Side-chain replacements in a nanobody designed against sigma-70

The target was RNA polymerase subunit sigma-70 from Sphingobacteriaceae.

Target sequence: MEESIFIKQINDCKGLILKLIGLYAYSINDRNDLYQEILLNAWKGINSFKGNSKFSTWLYKVALNTILTYNRNYKKPISYHSAMEDLIIPVAPQSETREDVQRLHQAIRKLDETDRVIVTLHLEGYENPEISDILGISANYVGVKLFRIKNQLQTFLTQL

Starting nanobody, numbered sequentially: QVQLQESGGGLVQAGGSLRLSCTASGRTSSLYVVGWFRQAPGKDREFVAAIHLRDDYTDNAGSVKGRFTISRDNAKNTVYLQMNSLKPEDTAVYYCAANENDGIRRPEWIEYWGQGTQVTVSS

Predicted complex (target, then binder):
Amino acid sequence: MEESIFIKQINDCKGLILKLIGLYAYSINDRNDLYQEILLNAWKGINSFKGNSKFSTWLYKVALNTILTYNRNYKKPISYHSAMEDLIIPVAPQSETREDVQRLHQAIRKLDETDRVIVTLHLEGYENPEISDILGISANYVGVKLFRIKNQLQTFLTQL
Amino acid sequence: QVQLQESGGGLVQAGGSLRLSCTASGRTSSLYVVGWFRQAPGKDREFVAAIHLRDDYTDNAGSVKGRFTISRDNAKNTVYLQMNSLKPEDTAVYYCAANENDGIRRPEWIEYWGQGTQVTVSS
């Protein structure tokens, strides 16, 4: 794979990678270092990508592996996820008005942190097995969570 | 800063049953999921079963579905693996595993491991 194509594909995934760093890393202050390490590990490992899945699915797995390895090597006294509200993953296609997009973002912010990742991947068109592979949970559990998330979002949207 | 302690392993005849226990101590309120892996000689650790603590959703590997049941007792910070209809192929060291996120199916991502308990199933 040419470097320029690789860089473009990585840039398309940057938003979710930053979200994963914010959710899973013990320290948000290391975000740029972790992002660079993810890029390096993805470049080193690109020849192991067989095309059996989307590139983005493979890349998000590389990202989580990098983050979790970093966590094991770096003891963190503080778990700060309050800054996660500033790391909102863009919602899926702009088929609605800007007001509707803001309302959906507000509802998503009320979800538990890991549920926000699940719904964001779903809205970006990832299937349950892909979400399962990215997050390391069963595909059946992804389905259960998405059903519950839809119900929670409906409730939150009626309150907005 | 979570410690996991397994118990209940041992020798059992094929077709028999065992119940493993995993007791968590320390900052257990941060845990999202507790589960079990096993490792047979010469093989990698493989996922067995898990319980997600916020909704009690249980997840079993296909090889043990219908034979193993995972459950928990919140009052004792203890997760149980009831193993029925045991086969020689179930012989392994069984490890309790836990995470501060719901990701349990990848051993390389597990934050907390117990020390392991041996289960031996004789034919």
């Amino acid at each position: 794979m040419e470097e320029s194509i690789f860089i473009k594909q990585i840039n398309d995934c940057k938003g979710l990678i930053l979200k994963l760093i914010g959710l899973y890393a013990y320290s948000i202050n290391d975000r740029n270092d972790l992002y660079q390490e993810i890029l390096l590990n993805a470049w080193k490992g690109i020849n192991s990508f067989k095309g059996n899945s989307k590139f983005s699915t493979w890349l998000y797995k590389v990202a989580l592996n990098t983050i979790l390895t970093y966590n094991r090597n770096y003891k963190k006294p503080i778990s700060y996820h309050s800054a996660m509200e500033d790391l909102i993953i863009p919602v899926a296609p702009q088929s609605e008005t800007r007001e509707d997009v803001q309302r959906l973002h507000q509802a998503i912010r009320k979800l538990d942190e890991t549920d926000r990742v699940i719904v964001t991947l779903h809205l970006e068109g990832y299937e349950n097995p892909e979400i399962s592979d990215i997050l390391g949970i069963s595909a059946n559990y992804v389905g259960v969570k998405l059903f519950r998330i839809k119900n929670q979002l409906q409730t939150f949207l009626t309150q907005l | 800063q979570v410690q996991l302690q397994e118990s209940g392993g041992g020798l059992v005849q094929a077709g028999g049953s065992l119940r493993l226990s995993c007791t968590a101590s320390g900052r257990t309120s941060s845990l999202y999921v507790v589960g079990w892996f096993r490792q047979a000689p010469g093989k990698d650790r493989e996922f067995v079963a898990a319980i997600h603590l916020r909704d009690d959703y249980t997840d079993n590997a296909g090889s043990v579905k219908g034979r193993f049941t995972i459950s928990r007792d919140n009052a004792k910070n203890t997760v149980y693996l009831q193993m029925n209809s045991l086969k020689p192929e179930d012989t392994a060291v069984y490890y309790c595993a836990a995470n501060e996120n719901d990701g349990i199916r990848r051993p390389e991502w597990i934050e907390y491991w117990g020390q392991g308990t041996q289960v031996t199933v004789s034919s």

All structures and changes in binding described here were predicted by computer, and none was measured experimentally.

1. Trp109Tyr, in CDR3, was expected to enhance affinity. The tryptophan had rested against target Leu64, Asn65, Leu68 and Leu135. Tyrosine kept the leucine contacts, reached target Gly136 and hydrogen-bonded to the backbone of target Ile134. A ring tipped with a hydroxyl probably suited this greasy patch with its polar edge. This design became the incumbent.

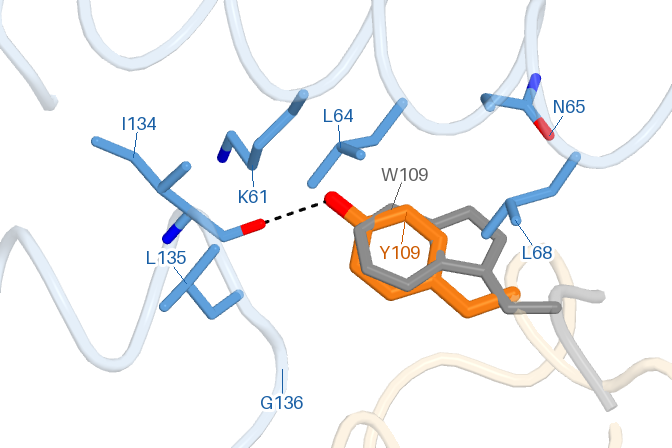
Trp109Tyr, with the old side chain gray, the new one orange and target residues including Leu64, Leu68 and Ile134 blue. Here and below, any dashes link polar atoms that lie close in one sampled model; a bond that most other predictions lack is treated as absent in the text.

2. With Arg27Gly, Asp59Glu, Gly103Asp and Arg106Glu, the modelled interface deteriorated sharply. Binder Asp103 formed a salt bridge with target Lys61, and binder Glu59 hydrogen-bonded to the backbone of target Ser138. However, the nanobody shifted, position 106 lost its salt bridge to target Asp133, and binder Tyr109 left target Leu64. The new polar contacts apparently could not compensate.

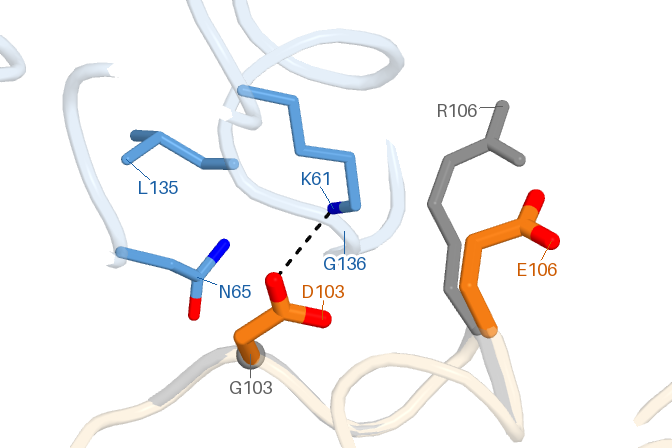
Gly103Asp and Arg106Glu near target Lys61 and Leu135, with the old binder superposed on the new pose.

3. Arg27Thr, Asp59Gly, Gly103Asn and Tyr109His were predicted to be very harmful together. The nanobody could not be placed reliably, leaving no new contacts to interpret. Of the residues replaced, only Tyr109 had made substantial contact, so its loss was a plausible but unproven cause.

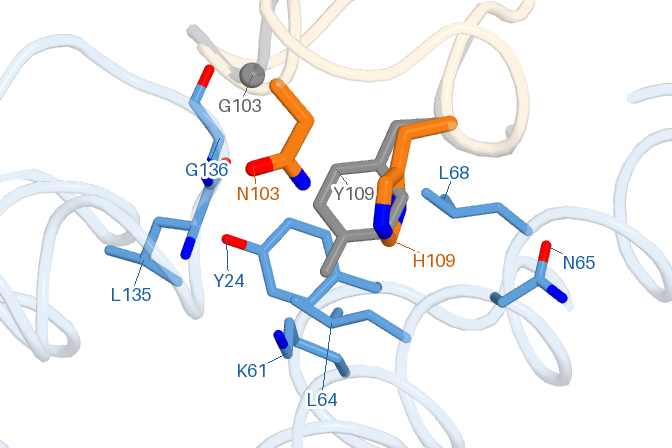
Tyr109His and Gly103Asn, superposed on the earlier pose, near target Leu64, Leu68 and Leu135.

4. Asp102Glu alone, in CDR3, was expected to reduce affinity. The longer acid kept the salt bridge to target Lys145 and added contact with target Thr114. Nearby, binder Asn101 exchanged target Tyr24 for Leu68, and binder Tyr109 exchanged target Leu64 for Lys61. The cost may have come from how this version of the loop accommodated the extra length.

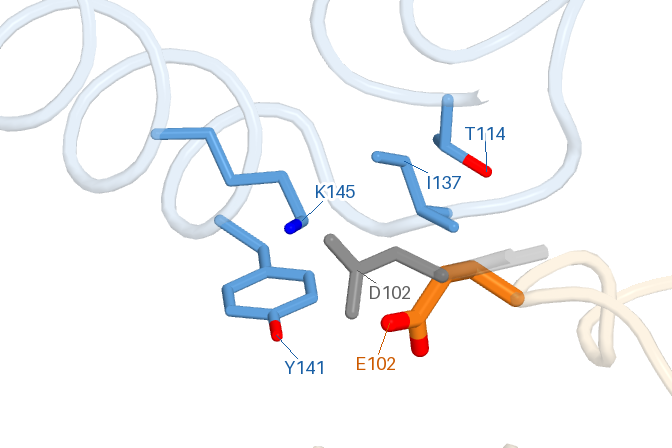
Asp102Glu beside target Thr114 and Lys145.

5. A design combining Asp55Asn, Ile104Asp, Arg105Phe and Glu108His was expected to reduce affinity greatly, and its position on the target was uncertain. In the incumbent, CDR2 Asp55 paired with target Arg148 and hydrogen-bonded to target Tyr141, while binder residues 104 and 105 bonded backbone to backbone with target Gly136. Either attachment might have been disturbed.

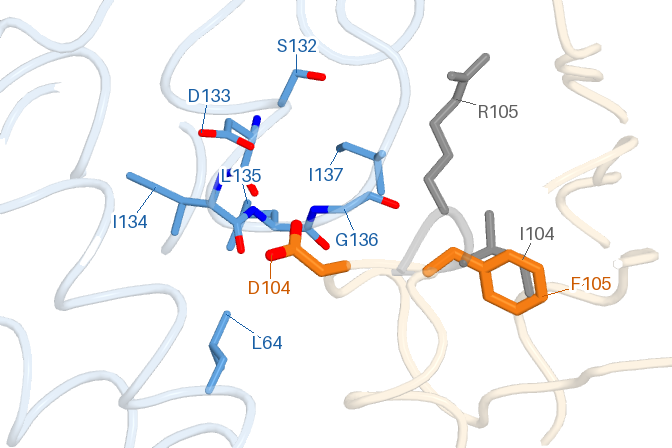
Arg105Phe and Ile104Asp, superposed on the earlier pose, along target Ser132 to Ile137.

6. Arg27Ile, Asp55Trp, Arg105His and Arg106Asn made the modelled interface deteriorate severely, again without a dependable binding mode. The replacements removed the charged partners of both target Arg148 and Asp133, although their separate costs could not be assigned.

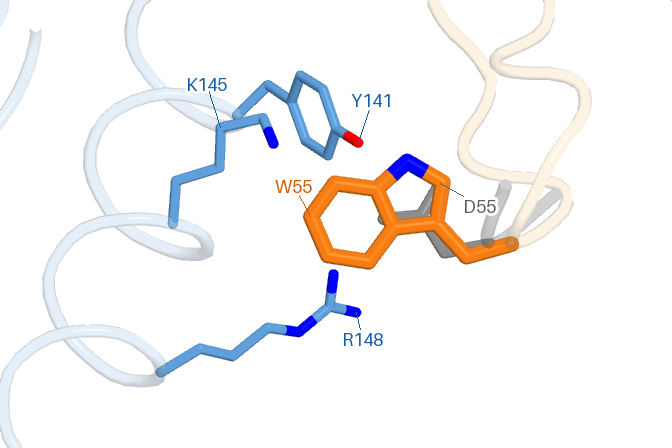
Asp55Trp, superposed on the earlier pose, near target Tyr141, Lys145 and Arg148.

7. The pair Arg106Gly and Tyr109Val was predicted to be harmful. Glycine gave up the salt bridge to target Asp133, and valine only grazed target Asn65, probably being too short to cover the leucines as the ring had. The nanobody settled into a different position.

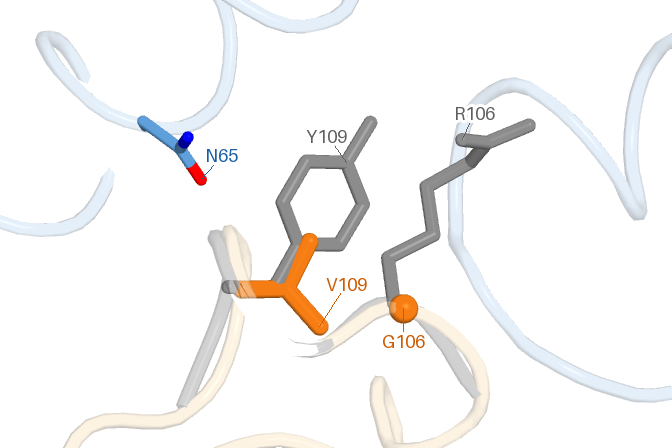
Tyr109Val and Arg106Gly with target Asn65, the old binder superposed on the new pose.

8. For Arg54Tyr with Asp102Gly, the prediction was a large loss of affinity. No convincing complex emerged. Each replacement removed a salt bridge, from binder Arg54 to target Asp112 and from binder Asp102 to target Lys145, suggesting that at least one of these pairs mattered.

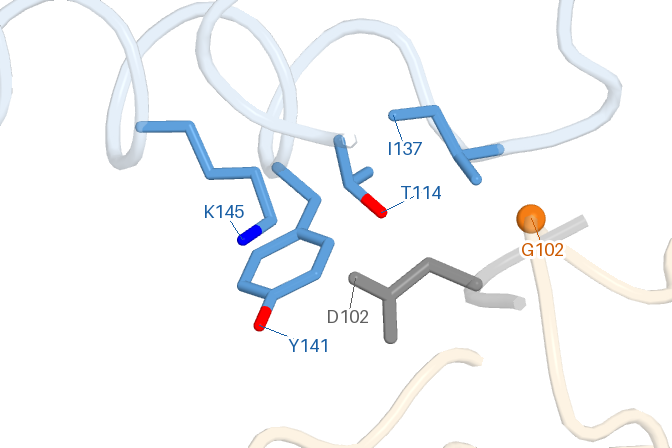
Asp102Gly, superposed on the earlier pose, near target Thr114 and Lys145.

9. Asp55Arg and Tyr109Phe were predicted to be very harmful, and the docking was unresolved. In the incumbent's geometry, the new arginine would face the like charge of target Arg148, while phenylalanine would lack the hydroxyl for bonding to target Ile134. Either could have contributed.

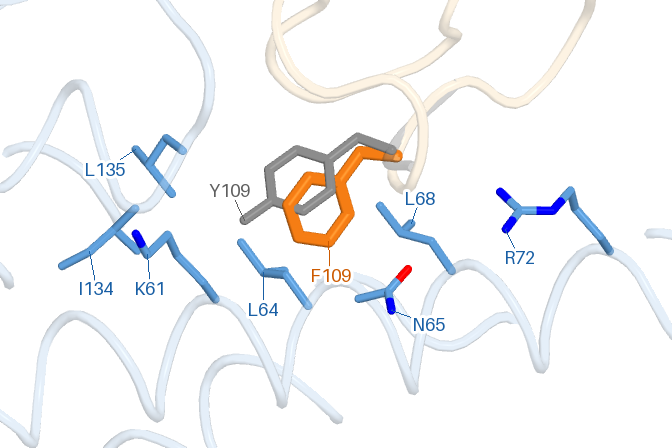
Tyr109Phe, superposed on the earlier pose, among target Leu64, Leu68, Ile134 and Leu135.

10. With Gly103Phe and Arg106His, both in CDR3, the modelled interface improved. Where glycine had scarcely met the target, phenylalanine lay against its Leu64, Leu68, Thr114, Val117 and Leu135. Histidine traded the salt bridge with target Asp133 for a hydrogen bond to that residue's backbone, and the like-charge approach to target Lys61 disappeared. Hydrophobic burial, reduced repulsion or both could explain the gain. Both replacements were carried forward.

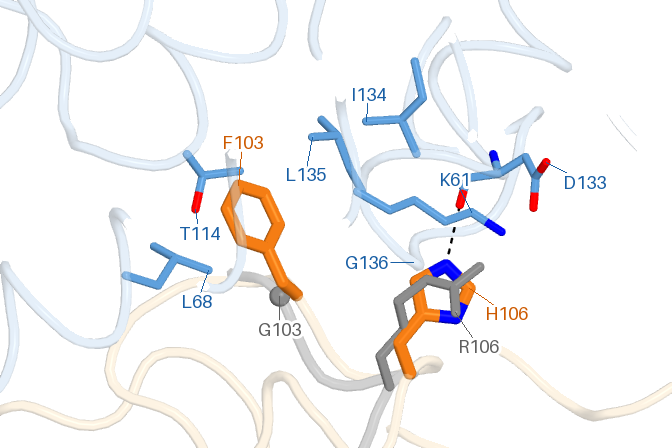
Gly103Phe and Arg106His with target Lys61, Leu68, Asp133 and Leu135.

11. Tyr32Lys with Asp102Glu was predicted to be harmless but no help, so the incumbent stayed. CDR1 position 32 remained peripheral. Binder Glu102 kept the bridge to target Lys145 and gained a hydrogen bond to target Tyr141, perhaps offset by its approach to the target's acidic Asp112 and Asp115.

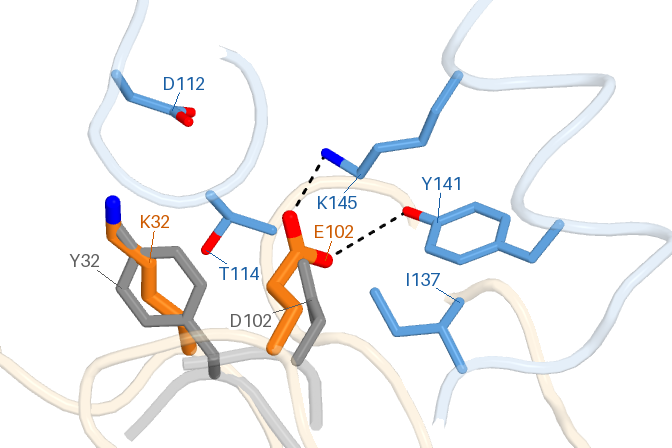
Asp102Glu and Tyr32Lys near target Asp112, Tyr141 and Lys145.

12. Val34Thr, in CDR1, left predicted affinity essentially unchanged and was not kept. Neither of these similarly shaped side chains made a consistent contact with the target.

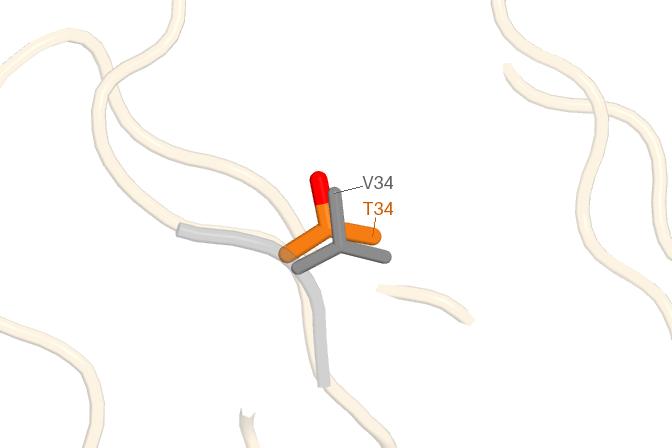
Val34Thr, with no target residue near enough to draw.

13. Tyr32Arg, Asp55Phe, Asp102His and His106Tyr were expected to reduce affinity markedly. Binder Tyr106 actually made broader contact, touching target Lys61, Asp133, Leu135 and Gly136. But binder Phe55 and His102, although still against the target, made no salt bridges to its Arg148 and Lys145. Losing those acids probably outweighed the added packing.

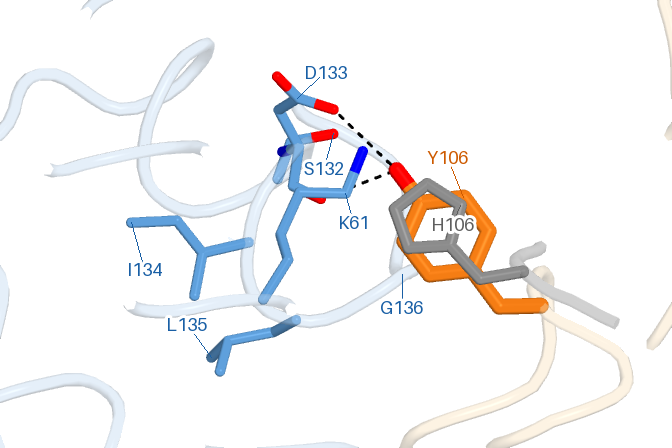
His106Tyr beside target Lys61, Asp133, Leu135 and Gly136.

14. The CDR3 replacement Glu108Leu was predicted to be neutral, and the incumbent was retained. Glutamate had leaned on target Asn65, whereas leucine only brushed target Asn65 and Arg72. The charge here appeared dispensable.

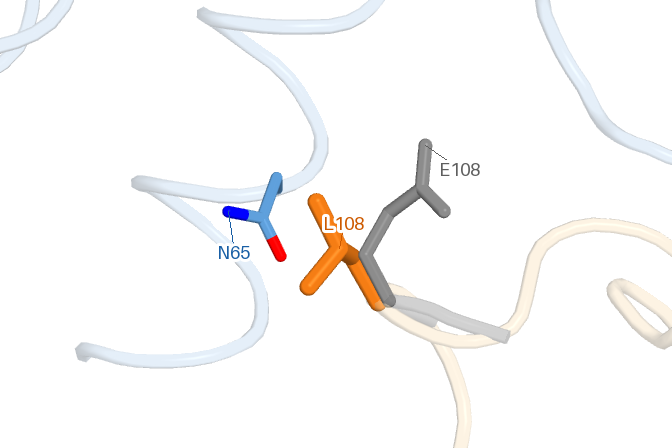
Glu108Leu beside target Asn65.

15. After Tyr57Phe and Arg105Phe, the modelled interface deteriorated greatly, with no trustworthy placement. CDR2 Tyr57 had rested on target Tyr141, and binder Arg105 on target Gly136 and Ile137, with a backbone bond to that glycine. Phenylalanine could in principle preserve such contacts, so they did not readily explain the result.

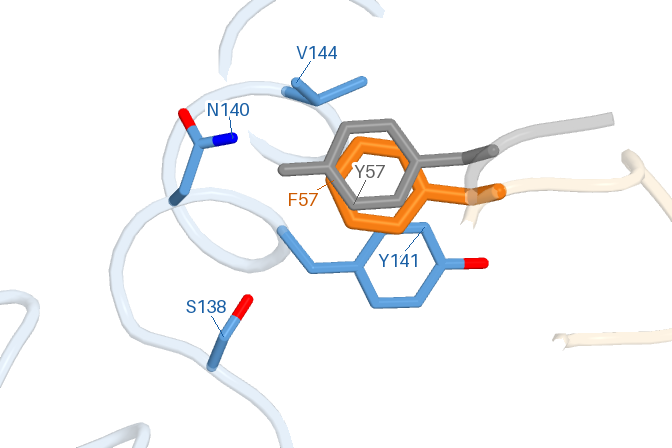
Tyr57Phe, superposed on the earlier pose, near target Asn140, Tyr141 and Val144.

16. Tyr32Pro, Asn101Asp, Phe103Arg and Tyr109Arg were together predicted to be harmful. Binder Asp101 paired with target Arg72 but approached target Glu113. Binder Arg103 kept only part of the phenylalanine's packing and brought a like charge near target Arg72, while binder Arg109 lost the target leucines and the bond to Ile134. Charged side chains seemed poor substitutes for rings on this hydrophobic surface.

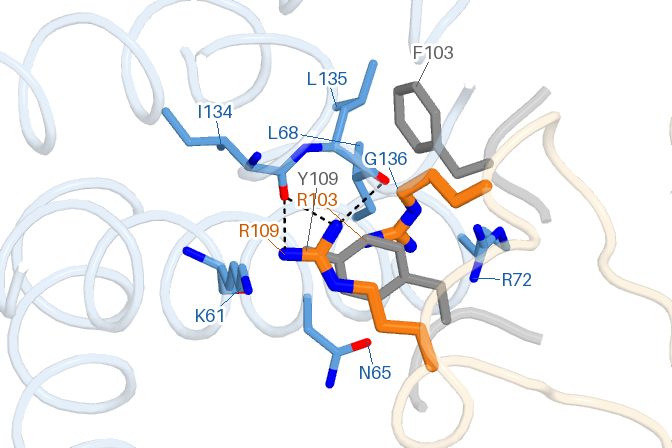
Phe103Arg and Tyr109Arg with target Lys61, Leu68, Arg72 and Leu135.

17. Leu53Pro, Glu100Pro, Asp102Glu and Phe103Leu were expected to enhance affinity, and this design became the incumbent. Binder Leu103 nestled against target Tyr24, Leu135 and Ile137, and binder Glu102 held target Lys145 despite nearby target acids. Binder Pro53 made no lasting contact, and Pro100 gave up a salt bridge to target Lys75. The backbones of binder Glu108 and Ile110 gained hydrogen bonds to target Arg72, and binder Glu111 gained one to target Tyr26. The prolines may have favored useful loop shapes, but no single replacement could be credited.

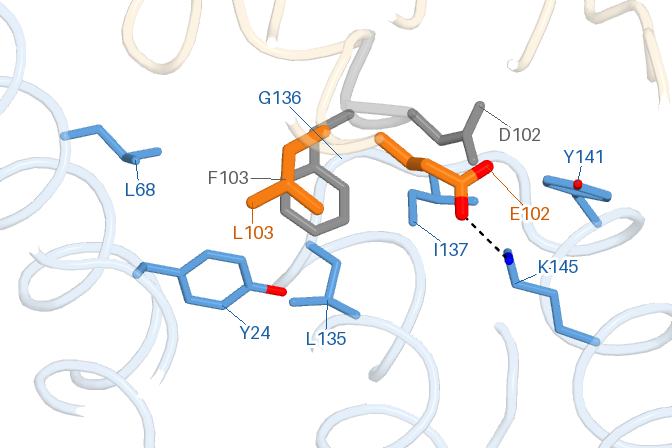
Phe103Leu and Asp102Glu with target Tyr24, Leu135, Ile137 and Lys145.

Design 17 was the best overall, with a modelled interface far better than the starting one. It carried Leu53Pro, Glu100Pro, Asp102Glu, Gly103Leu, Arg106His and Trp109Tyr.

Final sequence: QVQLQESGGGLVQAGGSLRLSCTASGRTSSLYVVGWFRQAPGKDREFVAAIHPRDDYTDNAGSVKGRFTISRDNAKNTVYLQMNSLKPEDTAVYYCAANPNELIRHPEYIEYWGQGTQVTVSS

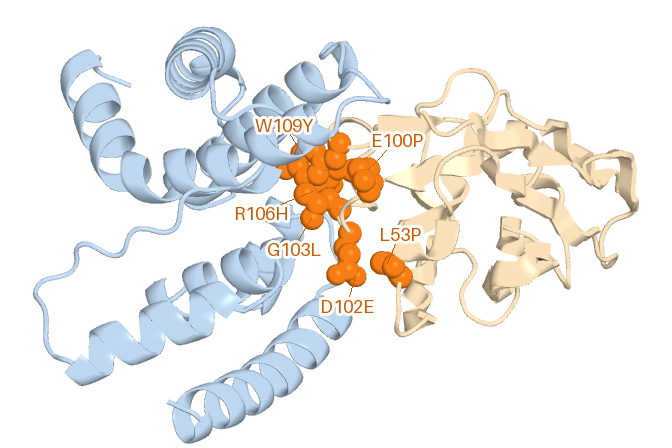
The final complex, with the target pale blue, the binder pale orange and side chains that differ from the start as orange spheres.

The predictions favored a CDR3 that covered the target's hydrophobic surface around Leu64, Leu68 and Leu135. Tyrosine at binder position 109, combining packing with a hydrogen bond, was the only gain shown in isolation. Combined replacements supported leucine or phenylalanine at 103 and histidine at 106, while the backbones of binder Ile104 and Arg105 held target Gly136.

Around that patch, the favored designs kept complementary charges: binder Arg54 against target Asp112, Asp55 against target Arg148, and an acid at 102 against target Lys145, with glutamate's suitability apparently depending on the surrounding sequence. Binder His52 and Tyr57 supplied rings against target Tyr141, and positions 34 and 108 tolerated the replacements tried. The predictions disfavored designs that removed those salt bridges, put polar or charged residues at 103, or replaced Arg105 or Tyr109, although each of these warnings came from designs with more than one replacement.